The starting design was a nanobody (VHH) modelled against several strands and neighbouring loops of its target, desulfoferrodoxin. None of the binders described here was made or assayed, so all structures and binding effects are predictions.

Target sequence: MAKKISFYRCNVCNSVVEVVEDGGHSLACCNQPMELLKAKVSGEGQEYHIPEIRHQNGLLYVNVGAKMHPQSEGHHISFITFVTKQTIRRSNLKNDGPATAVFTDKDHGDVYAYCNIHGIWKTSF

Starting nanobody: QVQLQESGGGLVQPGGSLRLSCAASGFTFNEGTEYWVRQAPEKGLEWVSVIFDDGDVTYYADSVKGRFTVSRDNAKNTLYLQMNSLKPEDAAQYYCAKIWLDDDGNSSDVRGQGTQVTVSS

Structure prediction before any mutation:
């Protein structure tokens, strides 16, 4: 249903990239292969990282975690990305603001949230 | 144009109560989500409570459940946080905020300058 999306991270400089057009081969940064991030749907820390979603009045509301993820310079959710069949929308978050976003809703989609410490997490509906 | 102004903070003894207010201007509380967040010195933002435009309260932080109540008065365009049984751990700058989808299709948010709550033992 949703478009395929891939995120890679350089474990030296902590850059994160979203693949827009996949050429089929590995990416490199800082003289080493980038890590393909596998989105977590459960596990340690899930109460702070699994995107919580609510559908209301044609909008999709996203809070990162059932218990709100903290936001600070050293530990934060960097972005929330909503992926549908037709579109990919990213909300870039401030380190000093709440880990929340709102999007135009769709019947189906994947919601990703990236924590700079704990990696990428996903909810699907 | 969209502005939020918090008020009602102050100094209170442990066990005391305060009622914070958040007055909105430049918009009405209609669509979107309103929330209270707080920040103690050298800490990140902590999400206190969330209320939707239909009045549904979907979140309280575990540390405030049973003591804090969020509510909204749409006629006065004002969000409230009733804080009872205050503890020293509740001392923080409290902000109200709103998130919405803007005319360009972007997730937007606004918060006020905050109001300080101090709990002295």
């Amino acid at each position: 249903m949703a478009k395929k999306i891939s995120f890679y991270r350089c474990n030296v400089c902590n850059s994160v990239v979203e693949v827009v057009e996949d050429g089929g081969h590995s990416l490199a940064c800082c003289n080493q292969p980038m890590e393909l991030l596998k989105a977590k749907v459960s596990g340690e820390g899930q109460e702070y990282h699994i995107p919580e979603i609510r559908h209301q009045n044609g909008l999709l509301y996203v809070n990162v975690g059932a218990k709100m993820h903290p936001q600070s310079e050293g530990h934060h959710i960097s972005f929330i990305t909503f992926v549908t069949k037709q579109t990919i929308r990213r909300s870039n978050l401030k380190n000093d603001g709440p880990a929340t976003a709102v999007f135009t809703d769709k019947d189906h989609g994947d919601v990703y949230a990236y924590c700079n410490i704990h990696g990428i997490w996903k909810t699907s509906f | 144009q969209v502005q939020l102004q918090e008020s009602g903070g102050g100094l209170v003894q442990p066990g005391g109560s305060l009622r914070l207010s958040c007055a909105a201007s430049g918009f009405t509380f209609n669509e979107g989500t309103e929330y209270w967040v707080r920040q103690a010195p050298e800490k990140g933002l902590e999400w206190v409570s969330v209320i939707f435009d239909d009045g549904d309260v979907t979140y309280y932080a575990d540390s405030v459940k049973g003591r804090f109540t969020v509510s909204r008065d749409n006629a006065k365009n004002t969000l409230y946080l009733q804080m009872n049984s205050l503890k020293p751990e509740d001392a923080a700058q409290y902000y109200c905020a709103k998130i919405w989808l803007d005319d360009d299709g972007n997730s937007s948010d606004v918060r006020g300058q905050g109001t300080q709550v101090t709990v002295s033992s």

Numbering is sequential along each chain, with no antibody scheme applied. Binder G32 in CDR1 and F52 in CDR2 met target Y61, while L101 in CDR3 lay against target L59, V102, F103 and T104. Binder Y35 and framework residues L45, W47 and R111 covered the target loops around M68, D96 and P98. Each round mutated the parent sequence, meaning the best design up to that point.

Round 1 tried S107P in CDR3, which was predicted to be tolerated. Serine had hydrogen-bonded to the backbone of target V102, whereas proline made no lasting contact. The bond from binder G32 to target Y61 and the contact of binder L101 with target T104 also disappeared. New contacts, including a backbone hydrogen bond between binder W47 and target D96, may have compensated. Like every tie, this left the parent sequence unchanged.

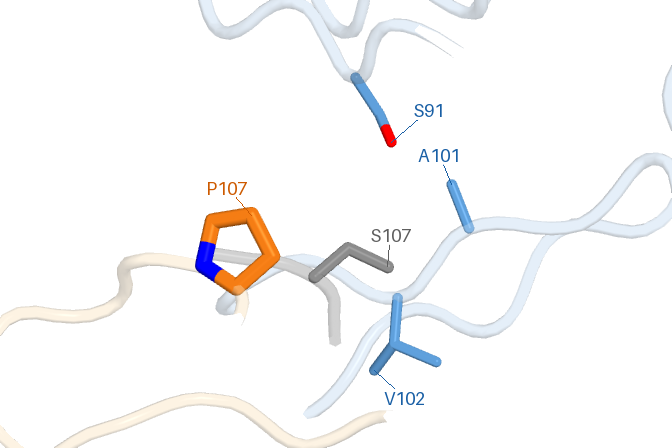
S107P, with the old side chain in gray, the new one in orange and target S91, A101 and V102 in blue. Here and below, any dashes link polar atoms that lie close in one sampled model; some don't hold up in repeat predictions, and the text doesn't count them.

In round 2, Y59F in CDR2 scored level with the parent sequence. Tyrosine had only grazed target A66 and M68, and phenylalanine settled against K67 and M68 in the same loop, with no net benefit.

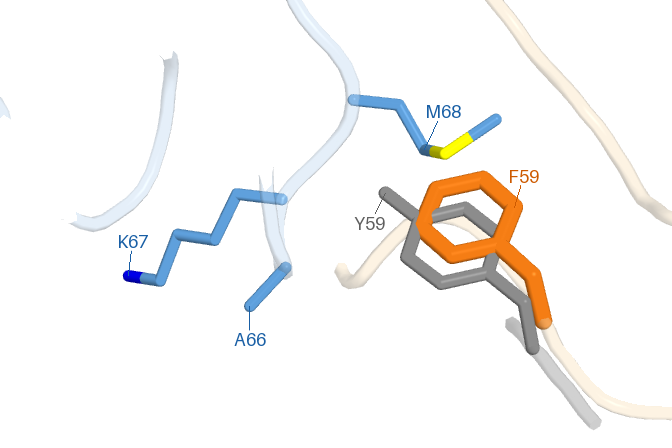
Y59F beside target A66, K67 and M68.

D54L in CDR2, in round 3, left predicted affinity about the same. Aspartate had brushed target Q56, and the hydrophobic leucine found no consistent partner.

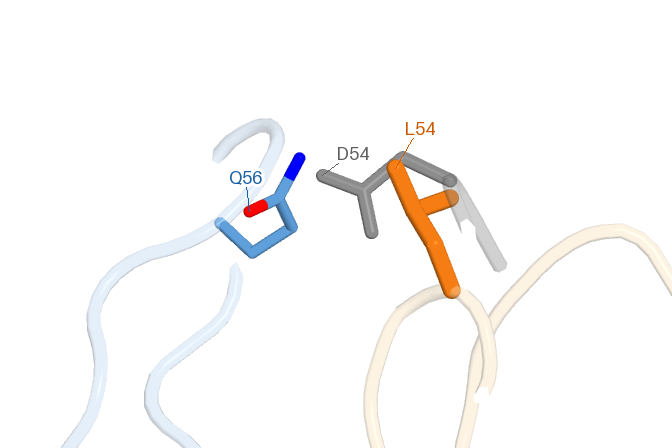
D54L near target Q56.

Round 4 tested S107T, and the modelled interaction was essentially unchanged. Threonine kept a hydroxyl but lost the hydrogen bond to target V102, only skimming that residue and S91. This suggested that the serine's bond contributed little.

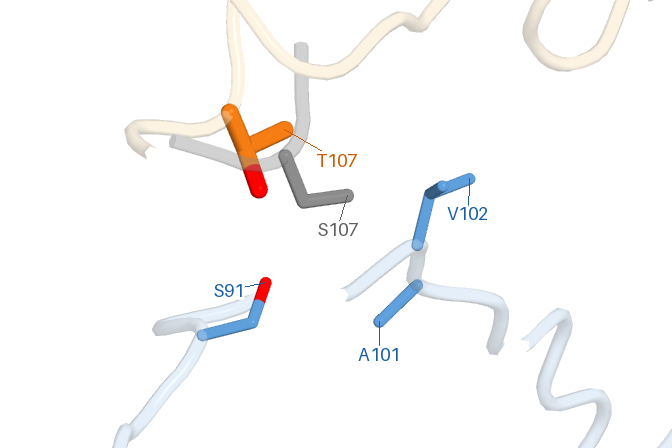
S107T with target S91, A101 and V102.

D54G, in round 5, was predicted to be tolerated. Removing the side chain removed its faint contact with target Q56. With leucine and glycine both matching aspartate, the position seemed to matter little in this parent sequence.

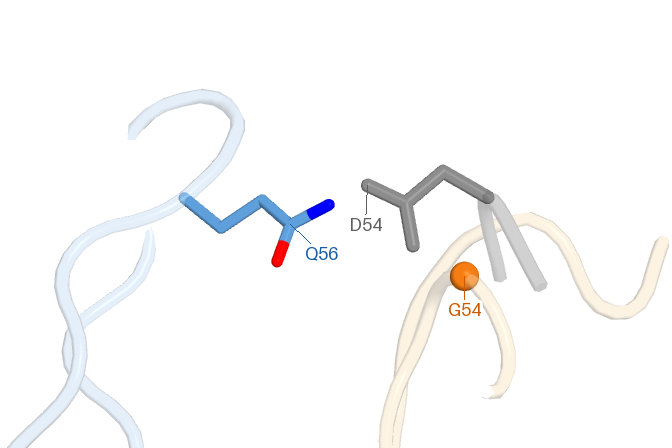
D54G near target Q56.

In round 6, D56S in CDR2 made no clear difference to predicted affinity. Neither residue engaged the target, and a new contact between binder W47 and target Q71 brought no evident gain.

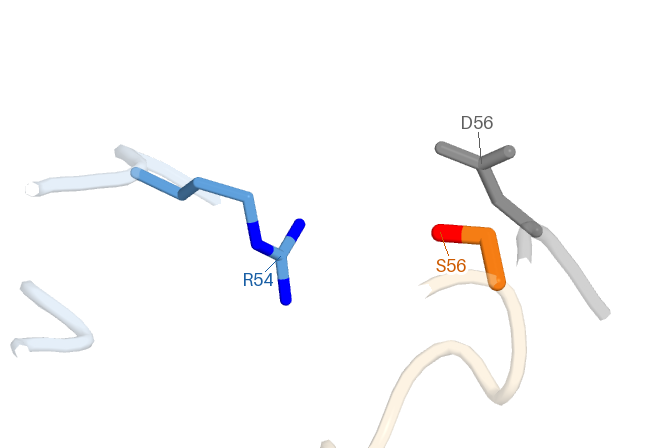
D56S with target R54.

Round 7 introduced D104R in CDR3, which scored on a par with the parent sequence. Both side chains made only glancing contact with target R89, probably too little for the charge reversal to matter. Elsewhere, binder Y35 traded its contact with target P98 for packing and a hydrogen bond with T100.

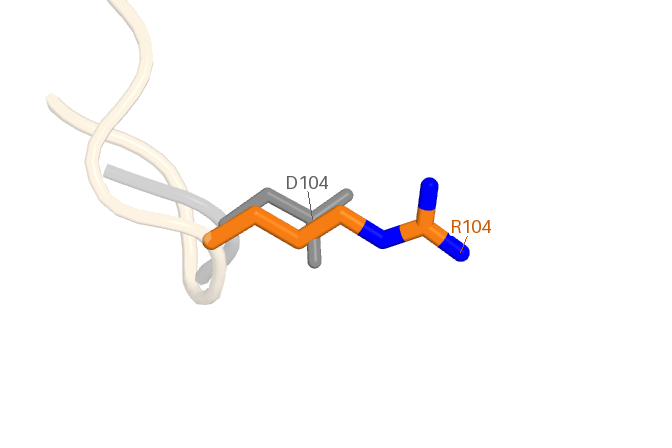
D104R, with no target residue near enough to be shown.

F52Y + D56M, both in CDR2, were predicted to be tolerated in round 8. Tyrosine preserved the ring's contacts with target R54 and Y61 and also reached N63, forming a hydrogen bond, while methionine found no partner. A new hydrogen bond often just replaces one to water, which may explain the tie.

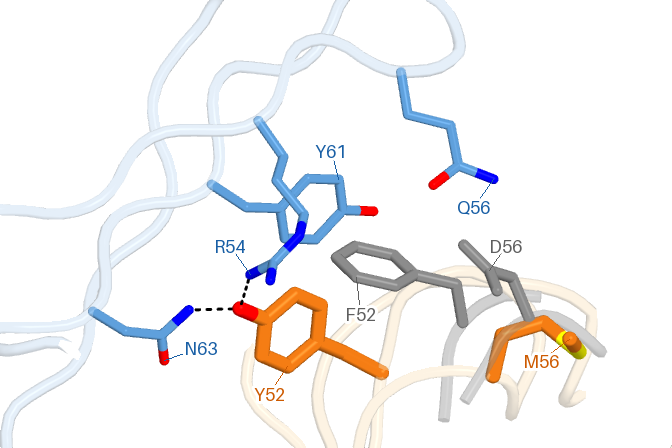
F52Y + D56M among target R54, Q56, Y61 and N63.

With S107Y in round 9, predicted affinity decreased, and the mutation was dropped. Tyrosine kept a hydrogen bond to the backbone of target V102 and rested against S91 and V102, but binder G32 lost its bond to target Y61 and binder L101 lost touch with target T104. Proline had caused those same losses without penalty, so they did not explain the result alone. The bulky ring may have fitted poorly against these strands.

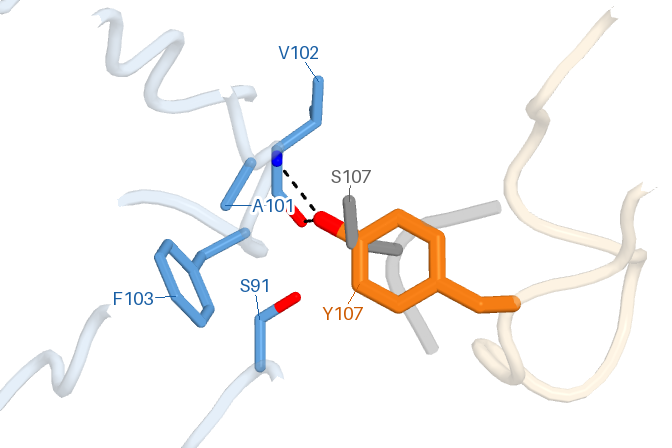
S107Y with target S91, A101, V102 and F103.

Round 10 combined G32D + T58I, in CDR1 and CDR2, and scored below the parent sequence, which was retained. Glycine's backbone hydrogen bond to target Y61 gave way to a marginal contact from aspartate. Isoleucine just reached target R54 and N63, where threonine had made no regular contact. Glycine may have allowed a backbone shape that aspartate disfavored, but neither mutation was tested alone.

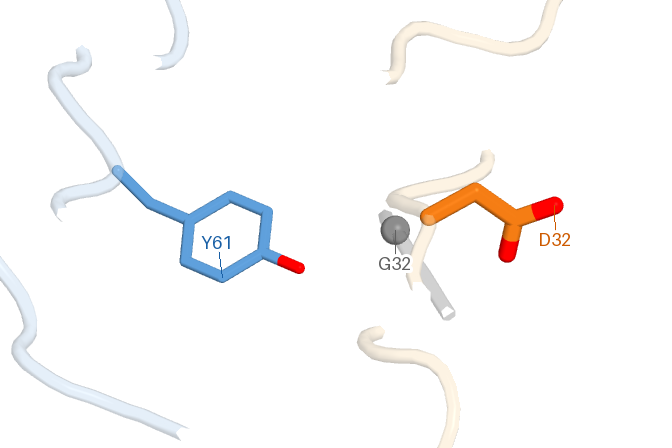
G32D beside target Y61.

In round 11, T33I in CDR1 produced a large increase in predicted affinity. Threonine had scarcely reached target Y61, whereas isoleucine nestled against both Y61 and A101. Both side chains are branched, but isoleucine is larger and has no hydroxyl, which probably suited a surface made of an aromatic ring and a methyl group. Binder E31 also gained contact with target L59, and binder W47 with target Q71. This variant became the parent sequence.

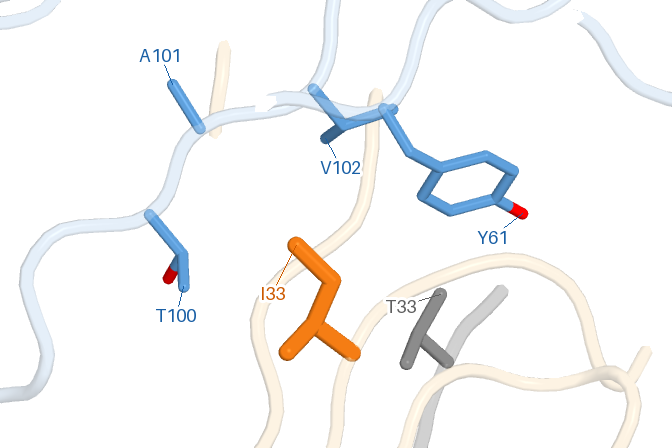
T33I with target Y61, T100, A101 and V102.

Round 12 added D53S + S107R, which was predicted to be advantageous. In CDR2, serine hydrogen-bonded to target Y61, which aspartate had only brushed. Binder S107 no longer held a stable contact in this parent sequence, and the longer arginine reached the backbone of target T100 to form a hydrogen bond. Either bond or both could have accounted for the gain, and the pair was carried forward with T33I.

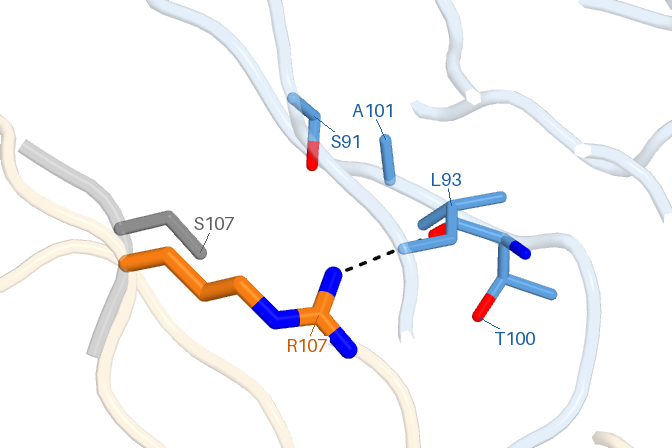
S107R with target S91, L93, T100 and A101.

With F29S in CDR1, in round 13, the modelled interaction got stronger. Neither phenylalanine nor serine engaged the target, so direct contact offered no explanation. However, binder E31 gained a hydrogen bond to target Y61, and binder F52 gained contacts with target M68 and T100. Removing the large ring may have let the binding loops settle differently. F29S joined the parent sequence.

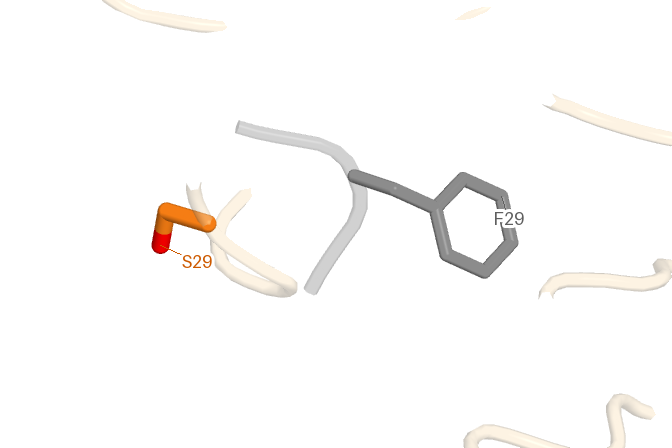
F29S, with the old binder overlaid on the new pose and no target residue near enough to be shown.

V57E + R107L, in round 14, was predicted to be damaging and was not kept. In CDR2, glutamate lay against target R54 as valine had. Leucine could not reproduce arginine's hydrogen bonds to target S91 and the T100 backbone, and it only skimmed S91 and V102. Binder Y35 also lost contact with target G97, and binder Y59 lost a hydrogen bond to target E52. Losing the arginine was a plausible cause, though its effect could not be separated from that of V57E.

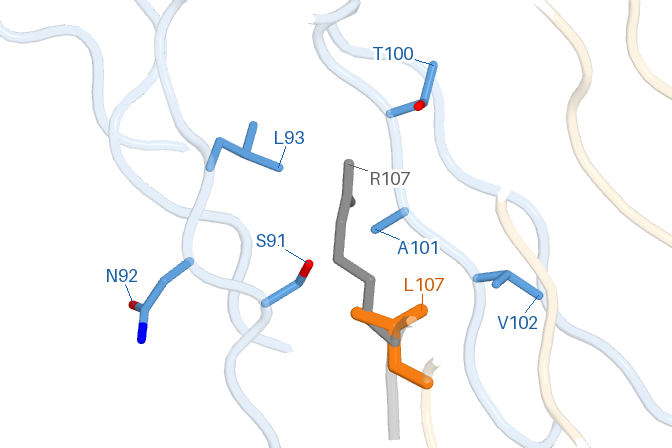
R107L with target S91, N92, L93, T100, A101 and V102.

Round 15 tried L101F in CDR3, which scored far below the parent sequence and was discarded. Leucine had sat against target V102 and F103, and phenylalanine kept both contacts while adding L59. Yet binder V50 lost contact with target M68, binder R107 lost its bond to the target T100 backbone, and binder R111 lost its salt bridge with target D96. The larger, rigid ring probably shifted the nanobody enough to loosen other parts of the interface.

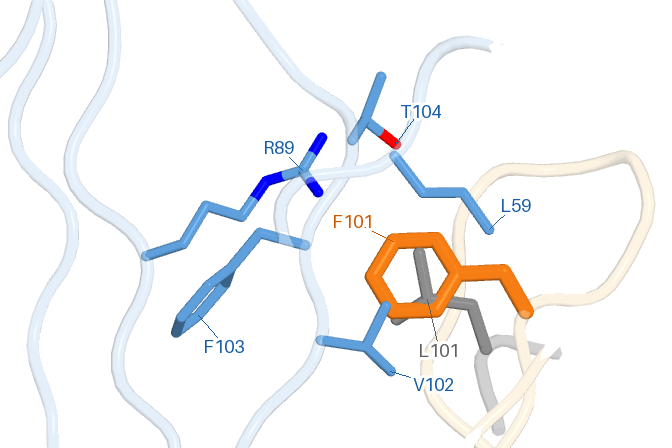
L101F among target L59, R89, V102, F103 and T104.

The best design overall was the round 13 variant, carrying F29S + T33I + D53S + S107R. It scored far above the starting design, and its interface was predicted with confidence.

Final nanobody: QVQLQESGGGLVQPGGSLRLSCAASGFTSNEGIEYWVRQAPEKGLEWVSVIFSDGDVTYYADSVKGRFTVSRDNAKNTLYLQMNSLKPEDAAQYYCAKIWLDDDGNRSDVRGQGTQVTVSS

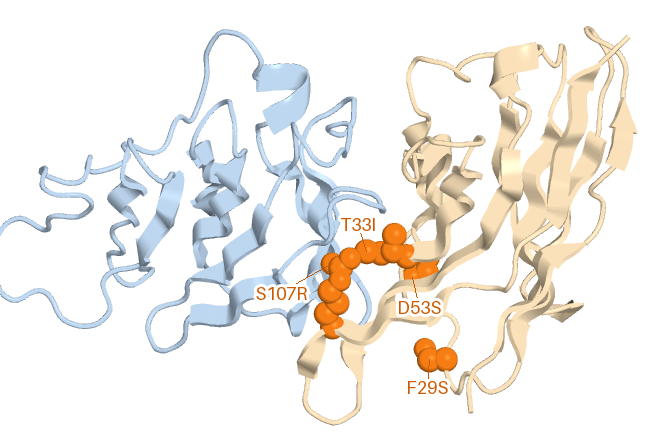
The whole final complex, with the target in pale blue, the binder in pale orange and the side chains that differ from the start as orange spheres.

Taken together, the predictions favored a binder that surrounded target Y61. The clearest preference was for a branched hydrophobic side chain at binder position 33, where isoleucine met target Y61, T100 and A101. Around it, binder F52 supplied an aromatic ring, while E31, the G32 backbone and S53 supplied hydrogen bonds to the same tyrosine. Away from direct contact, serine was preferred to phenylalanine at binder position 29.

In CDR3, the favored arrangement had leucine at 101 against target V102 and F103, and a long hydrogen-bond donor at 107 reaching target S91 and T100, although arginine's benefit was seen only alongside D53S. Binder Y35, L45, W47 and V50 covered the target loops with aromatic and aliphatic side chains, and binder D54 and R111 formed salt bridges with target R54 and D96, respectively. The predictions argued against phenylalanine at 101, tyrosine at 107, and the pairs G32D + T58I and V57E + R107L. The mutations at binder positions 54, 56, 59 and 104 made little difference, though they were tried only in the starting design.